The target is a bacterial VRR-NUC domain-containing protein: MAKLHSDLVQKSIKYLNSLPKSNFFPYSPGPYGRRAVSDIVGCYRSRFVAVEIKIGKDTLSSLQKRFIRKAQEADGFGRACWSIEEVRQFVKDINTKLEPTTAFRLST

Our starting nanobody, numbered straight along its chain, is: QVQLVESGGGLVQPRGSLRLSCAASGFTSSIFFMSWYRQAPGKEREMVSTIIYVIDFTNYSDSVKGRFTISRDNAKNTVYLHMNSLKPEDTAVYYCNALSGYNEPWGQGTQVTVSS

Computed backbone of the complex, before any changes:
Amino acid sequence: MAKLHSDLVQKSIKYLNSLPKSNFFPYSPGPYGRRAVSDIVGCYRSRFVAVEIKIGKDTLSSLQKRFIRKAQEADGFGRACWSIEEVRQFVKDINTKLEPTTAFRLST
Amino acid sequence: QVQLVESGGGLVQPRGSLRLSCAASGFTSSIFFMSWYRQAPGKEREMVSTIIYVIDFTNYSDSVKGRFTISRDNAKNTVYLHMNSLKPEDTAVYYCNALSGYNEPWGQGTQVTVSS
Repeated sequence: MAKLHSDLVQKSIKYLNSLPKSNFFPYSPGPYGRRAVSDIVGCYRSRFVAVEIKIGKDTLSSLQKRFIRKAQEADGFGRACWSIEEVRQFVKDINTKLEPTTAFRLST
Repeated sequence: QVQLVESGGGLVQPRGSLRLSCAASGFTSSIFFMSWYRQAPGKEREMVSTIIYVIDFTNYSDSVKGRFTISRDNAKNTVYLHMNSLKPEDTAVYYCNALSGYNEPWGQGTQVTVSS
């Protein structure tokens, strides 16, 4: 599971950093950093974006849910993703939200 | 033990300026980010500005972009909100909030009143 997780993180970062106006980092500081902060953090189109990478049946912890909520309250985006396809879909959803004709309320 | 203390609020004329401070103490884990929120009477609390320490990223609500600037002084473990071109609609209690490890503390708030 740890190898599958790190492989998906690396693949996701490569994809996210291929996007225009993006800058993403893996984040794993100290004993509590990983549990309280998403696996990948960065900016995209002038917004903070957080991605939590999950494998198999793993789900968001309460601390991970809180971090995603905080990202959303900061007028950013956050989502748990179990595959590269879900990461791509997340970016598509961000793009849709930021379009002038559909940009309104997403962060709930 | 973990504390955030706001200061710098007060009464100011329209188009005036203020600097709010948020001093952080008692943290045993790195601060991931700090935010300013505000709440006017009868309104919901709203985000004003956020700084994310680890990636040195800042964000602002649309209502304050171009007028407010968030900054930090790491030596003092303090975050500032520089408010310029103040308007009556900026009148509110301003709160500092942080996320650090398991802690999500709030300050007690500082009143900003913009009137002629």

Every structure and every change in binding here is a prediction, not a measurement.

## Mutant 1: E104->M

We begin in the binder's CDR3 with E104->M. The glutamate lies against target R66 and K70 and forms salt bridges with R69 and K70.

Predicted affinity following this replacement turns out far lower, and the starting design remains our incumbent. No reliable pose emerges, but methionine has no charge, so losing the salt bridges is the likely cost.

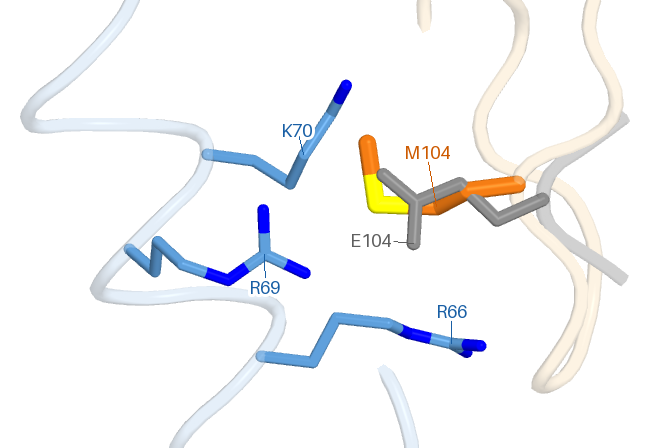
E104->M is overlaid on the incumbent's pose, with the old side chain gray, the new one orange, and target R66, R69 and K70 blue. The close-ups each come from a single predicted structure, whose polar contacts are dashed; the text counts only contacts that most of the models share.

## Mutant 2: F33->E/V54->F/L99->I

Now three replacements together. Binder F33 touches target F67 and K70, V54 touches target Y27, and L99 also meets F67.

What the trio produces is much weaker predicted binding, with no trustworthy pose. We cannot separate the causes, though a carboxylate seems a poor partner for the nonpolar ring of F67.

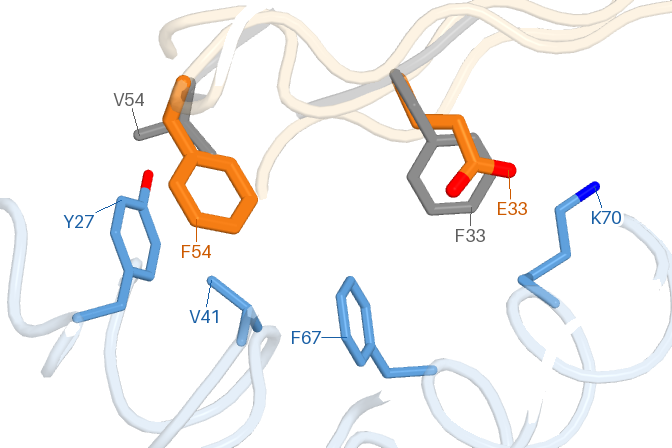
F33->E/V54->F is overlaid on the incumbent's pose near target Y27, V41, F67 and K70.

## Mutant 3: N97->G/L99->A/E104->D

Here three CDR3 side chains get shorter. N97 hydrogen-bonds to target K70, L99 rests on target F67, and E104 pairs with target R69 and K70.

The effect on binding: probable severe impairment. The binder cannot be placed with confidence. Aspartate keeps the charge but may lack the reach, while glycine and alanine give up the groups that made the other contacts.

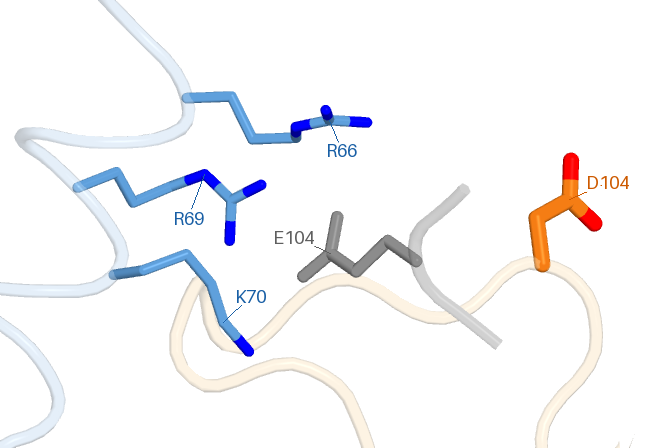
E104->D is superimposed on the incumbent's pose beside target R66, R69 and K70.

## Mutant 4: E104->A

Take E104->A alone, again changing the glutamate that faces target R66, R69 and K70.

This is predicted to be a far poorer binder than the incumbent, and its pose is uncertain. A long neutral side chain and a short one have now both failed, which suggests that the negative charge is what matters.

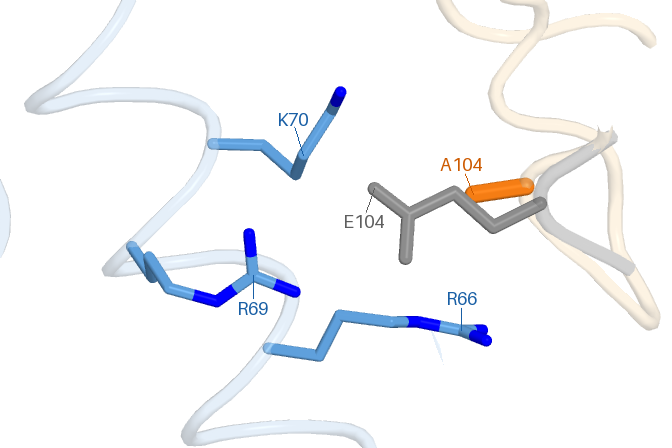
E104->A is overlaid on the incumbent's pose with target R66, R69 and K70.

## Mutant 5: F32->M/I55->M/F57->H

Let's turn to CDR1 and CDR2. Binder F32 contacts target Y27 and V37. I55 lies on target F25, G42 and F48, and F57 covers target C43, S46, R47 and F48.

Computed affinity comes out far lower, without a dependable pose to inspect. Flexible methionines and a more polar histidine may fit this largely hydrophobic surface less well.

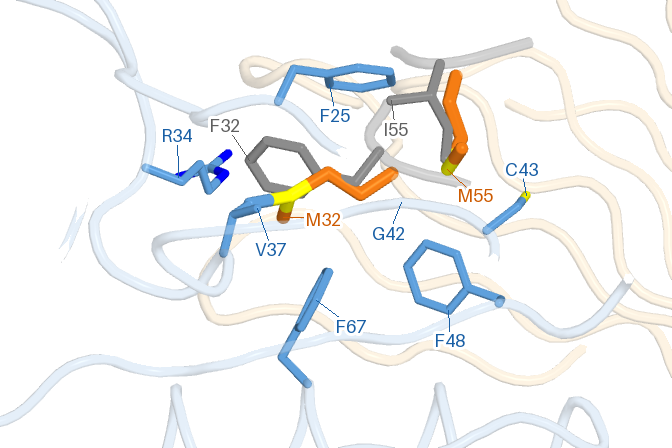
I55->M/F32->M appears with target residues including F25, V37, F48 and F67.

## Mutant 6: F32->W/F33->L/F57->Y

Consider three binder phenylalanines. F32, on target Y27 and V37, grows larger. F33, on target F67 and K70, loses its ring. F57, beside target C43 and F48, gains a hydroxyl.

Together they produce much weaker modelled binding and no convincing pose. These sites may be particular about shape, but we cannot say which one objects.

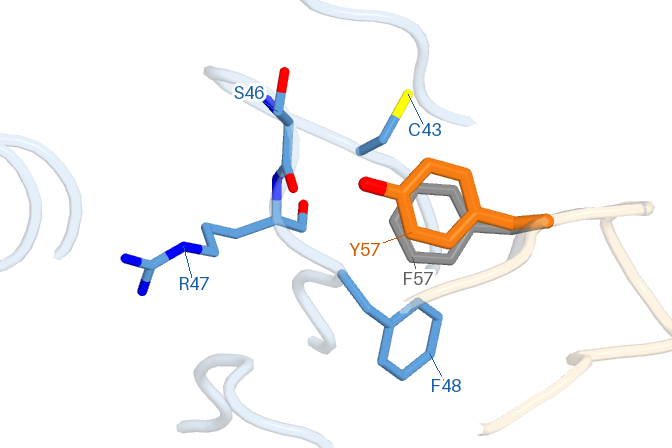
F57->Y is laid onto the incumbent's pose beside target C43, S46, R47 and F48.

## Mutant 7: V54->G

Next, V54->G removes a CDR2 side chain that leans on target Y27.

The predicted effect on binding: probable improvement, so this becomes the incumbent. G54 has no lasting target contact, and binder E104 stops packing against target K70. The contacts therefore don't explain the gain. Perhaps glycine lets the loop adopt a less strained shape.

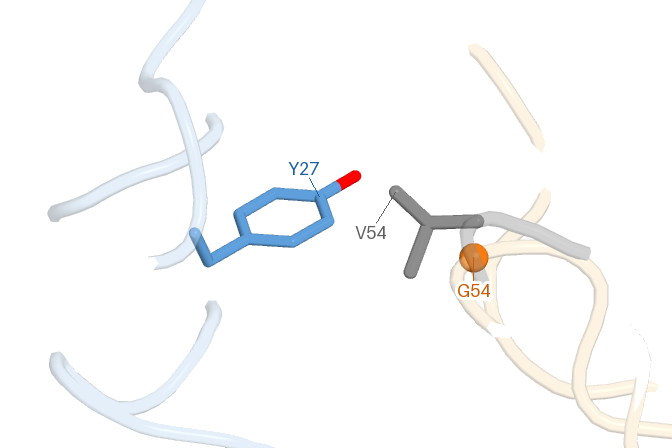
V54->G is shown beside target Y27.

## Mutant 8: M34->V/N59->W/G101->E

With G54 in place, we change three more binder residues. M34 in CDR1 has no regular target contact. N59 in CDR2 hydrogen-bonds to the backbone of target A74, and G101 in CDR3 bonds through its own backbone to target R66.

The prediction is a better binder than the incumbent, and all three replacements carry forward. W59 keeps the A74 bond, lies against target A74 and D75, and hydrogen-bonds to D75. E101 trades the R66 bond for a salt bridge with target R34 and contact with A36. V34 still makes no steady contact.

Nearby, binder F32 gains target P29 and L63, and F33 gains target A71, while both leave F48. The broad tryptophan ring and the new charge pair are plausible contributors, though neither is tested alone.

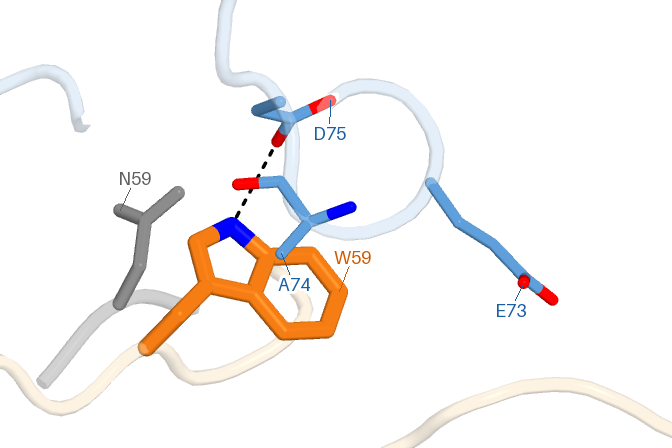
N59->W is shown with target E73, A74 and D75.

## Mutant 9: V34->M/T58->A/S100->A

What about residues at the margins? Binder V34 and T58 have no stable target contacts, and S100 only grazes target L63.

These replacements produce much weaker predicted binding, so the incumbent stays. None of the new residues engages the target, yet the pose moves, and binder F32 loses target Y27, P29 and F67. One or more of these positions may support the shape of the binding loops.

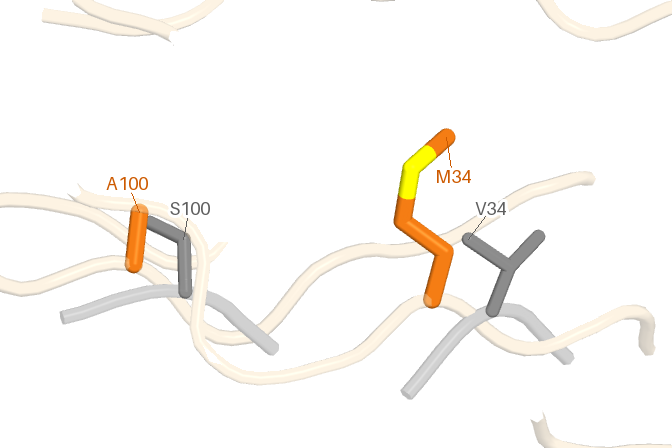
S100->A/V34->M is shown with no target residue near enough to draw.

## Mutant 10: F32->M/N97->T/E101->I

Binder F32 now sits among target Y27, P29, V37, L63 and F67. N97 hydrogen-bonds to target K70, and E101 pairs with target R34.

The computed verdict on replacing them: probable severe impairment. M32 keeps most of those neighbours but loses P29, T97 only brushes K70, and I101 touches L63 in place of the salt bridge. Giving up polar interactions with the target's basic residues probably contributes.

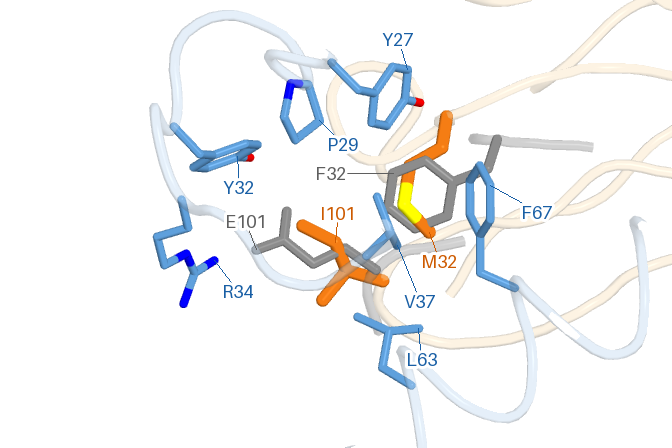
F32->M/E101->I appears with target residues including Y27, P29, R34 and L63.

## Mutant 11: F33->Y/I52->Y/F57->Y

This time three binder residues become tyrosine. F33 touches target F67, K70 and A71, I52 touches target F48, and F57 covers target C43, R47 and F48.

Predicted affinity turns out far lower, and no pose is credible. A ring at 52 may crowd F48, and burying hydroxyls without hydrogen-bond partners would also be costly.

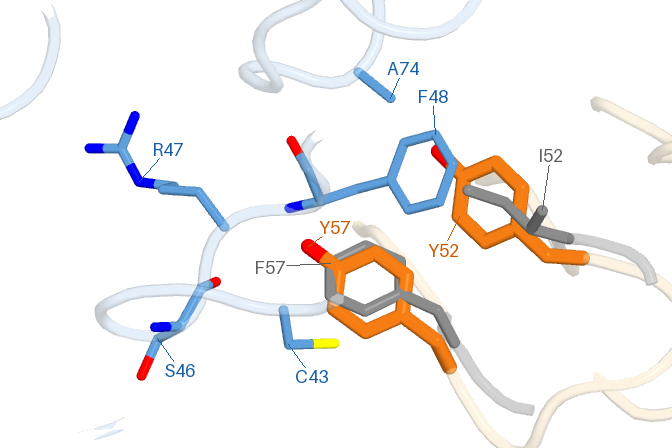
F57->Y/I52->Y is overlaid on the incumbent's pose near target C43, S46, R47, F48 and A74.

## Mutant 12: Y53->F/W59->N/E101->R

Binder Y53, in CDR2, hydrogen-bonds through its backbone to target Y27. W59 engages target A74 and D75, and E101 pairs with target R34.

Replacing them gives what is expected to be a far poorer binder. F53 hardly reaches Y27, N59 retains only the A74 backbone bond, and R101 bonds to the backbone of target R35 with no salt bridge. Positive charge beside the target's arginines is probably unwelcome, on top of the lost tryptophan contacts.

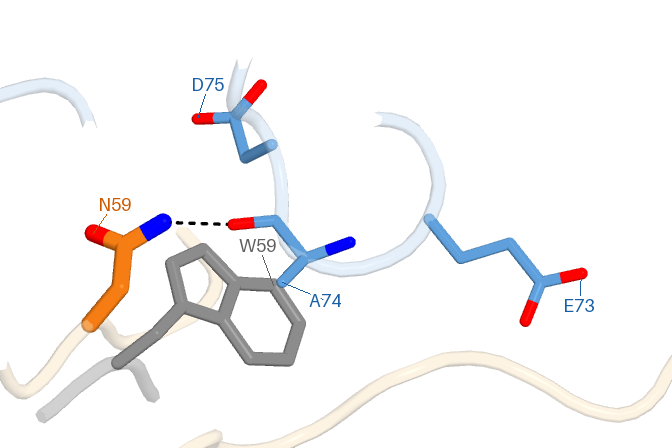
W59->N is shown beside target E73, A74 and D75.

## Mutant 13: Y53->F/G54->I/W59->N

Two of those replacements return, at binder Y53, bonded to target Y27, and W59, on target A74 and D75. Now E101 stays, while G54, which just skims Y27, becomes isoleucine.

Modelled affinity comes out lower. F53 loses the Y27 bond and N59 loses D75. I54 reaches target V41 and F67, but binder F32 loses target Y27, P29 and L63. The drop is milder than the previous one, which fits a benefit from E101, although I54 clouds that comparison.

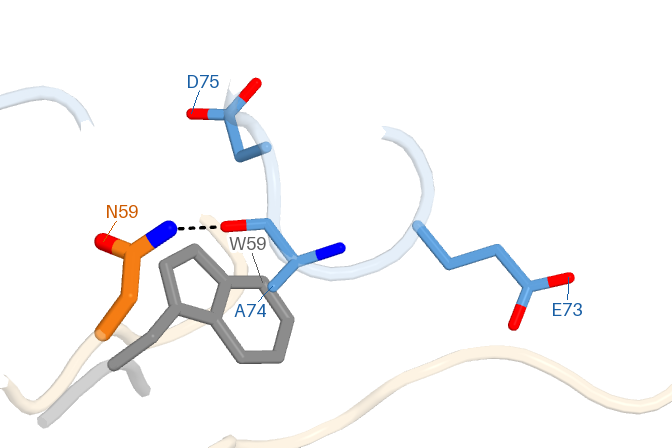
W59->N in this mutant appears with target E73, A74 and D75.

## Mutant 14: F32->Y/Y53->T/L99->K

Here each CDR gets a replacement. Binder F32 occupies the patch around target Y27, V37 and F67, Y53 bonds to Y27, and L99 rests against target R66 and F67.

What this produces is much weaker predicted binding, with the pose unresolved. Lysine near R66 could be repelled, and threonine could distort CDR2, but we cannot assign blame to any one replacement.

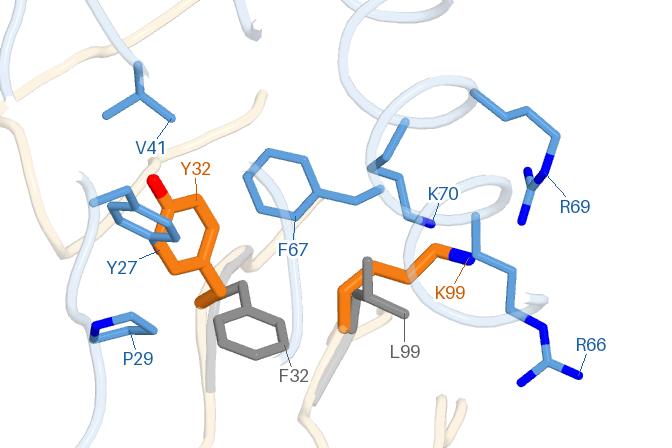
F32->Y/L99->K is overlaid on the incumbent's pose among target residues including Y27, R66, F67 and K70.

## Mutant 15: F33->M/L99->D/E104->I

These binder residues all face a target helix: F33 meets its F67, K70 and A71, L99 meets R66 and F67, and E104 forms a salt bridge with K70.

The predicted effect: probable severe impairment. We get no reliable pose. Position 104 again loses its charge, and an aspartate beside the ring of F67 seems unlikely to compensate.

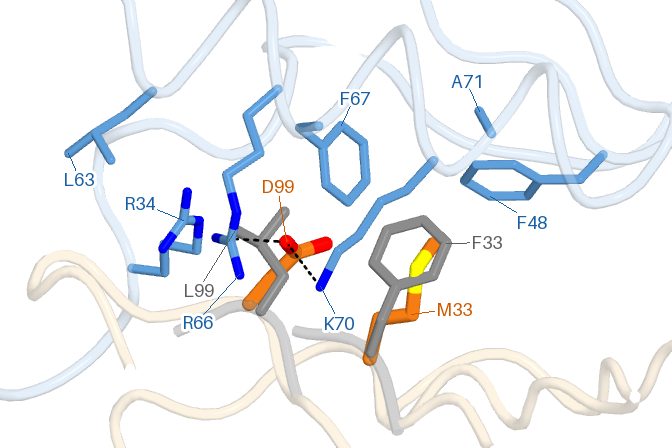
L99->D/F33->M appears with target residues including R66, F67, K70 and A71.

## Mutant 16: Y53->I

Now Y53->I by itself. Remember that this binder tyrosine bonds to target Y27 through its backbone.

The mutant is predicted to bind far more poorly than the incumbent. I53 holds no steady contact, the binder shifts, and its framework Y37 loses hydrogen bonds to target K70 and E73. Since the phenylalanine mutants also lose the Y27 bond, the whole tyrosine, hydroxyl included, may help position the loop.

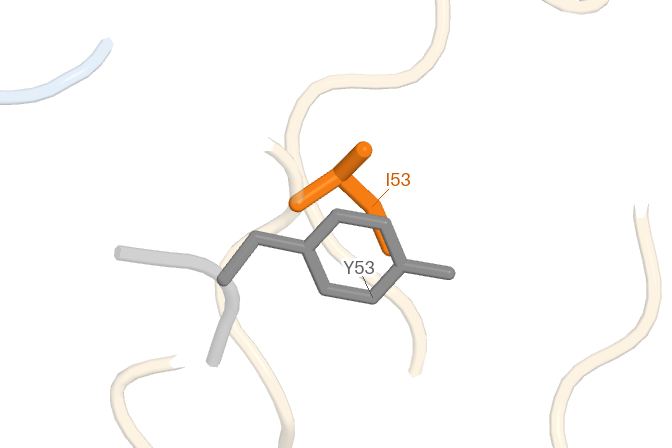
Y53->I is shown with no target residue close enough to include.

## Mutant 17: F32->Y/I52->V/I55->F

Binder F32 touches target Y27, P29, V37, L63 and F67. On the target's strands, binder I52 meets F48, and I55 meets F25 and F48.

Predicted affinity following these replacements turns out higher, and we have a new incumbent. Binder Y32 gives up P29 but adds target R34 and R35, hydrogen-bonding to the R35 backbone. V52 keeps F48, while F55 spreads across target F25, V41, G42, C43 and F48.

The smaller valine may make room for the new ring, though the credit belongs to the set. Notice that F32->Y also appears in mutant 14, so a replacement's company matters.

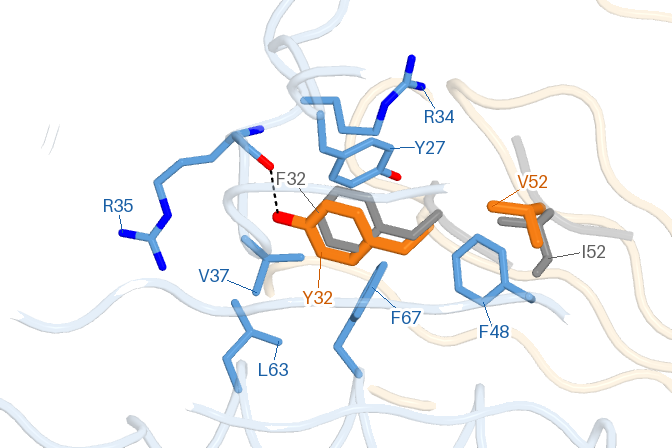
F32->Y/I52->V is shown with target Y27, R34, R35, V37, F48, L63 and F67.

## What this target wants

The best design carries F32->Y/M34->V/I52->V/V54->G/I55->F/N59->W/G101->E and is predicted to bind far better than the start, with a confidently modelled interface.

Its sequence is: QVQLVESGGGLVQPRGSLRLSCAASGFTSSIYFVSWYRQAPGKEREMVSTIVYGFDFTWYSDSVKGRFTISRDNAKNTVYLHMNSLKPEDTAVYYCNALSEYNEPWGQGTQVTVSS

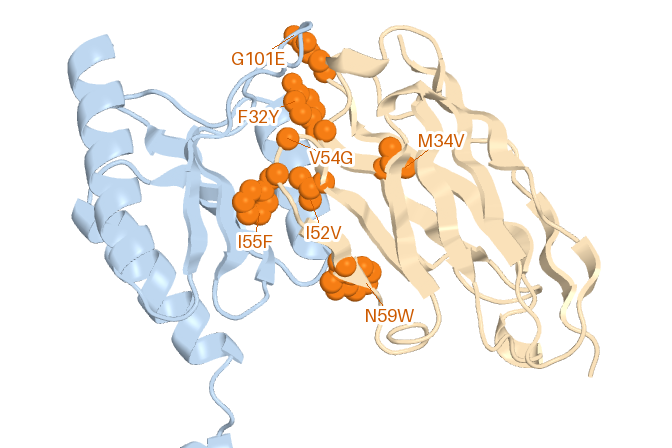
The whole final complex shows the target in pale blue and the binder in pale orange, with side chains that differ from the start as orange spheres.

So what should we take away? First, the predictions favor an aromatic and hydrophobic centre. Binder V52, F55 and F57 cover the strands around target F48, while binder Y32, F33 and L99 gather around target F67.

Second, they favor acidic side chains facing the target's basic patches. In the final design, binder E104 pairs with target R69 and K70, and E101 now pairs with target R35. Hydrogen bonds complete the edge: binder N97 to target K70, binder Y37 to target K70 and E73, and the large W59 to target A74 and D75.

Third, they favor keeping residues that may shape the loops, notably tyrosine at binder position 53 and glycine at 54.

The clearest things to avoid, each tested alone, are neutralizing E104 and putting isoleucine at 53. More tentatively, the combined replacements argue against charge at binder positions 33 or 99, positive charge at 101, a bulky ring at 52, and more polar rings at 57.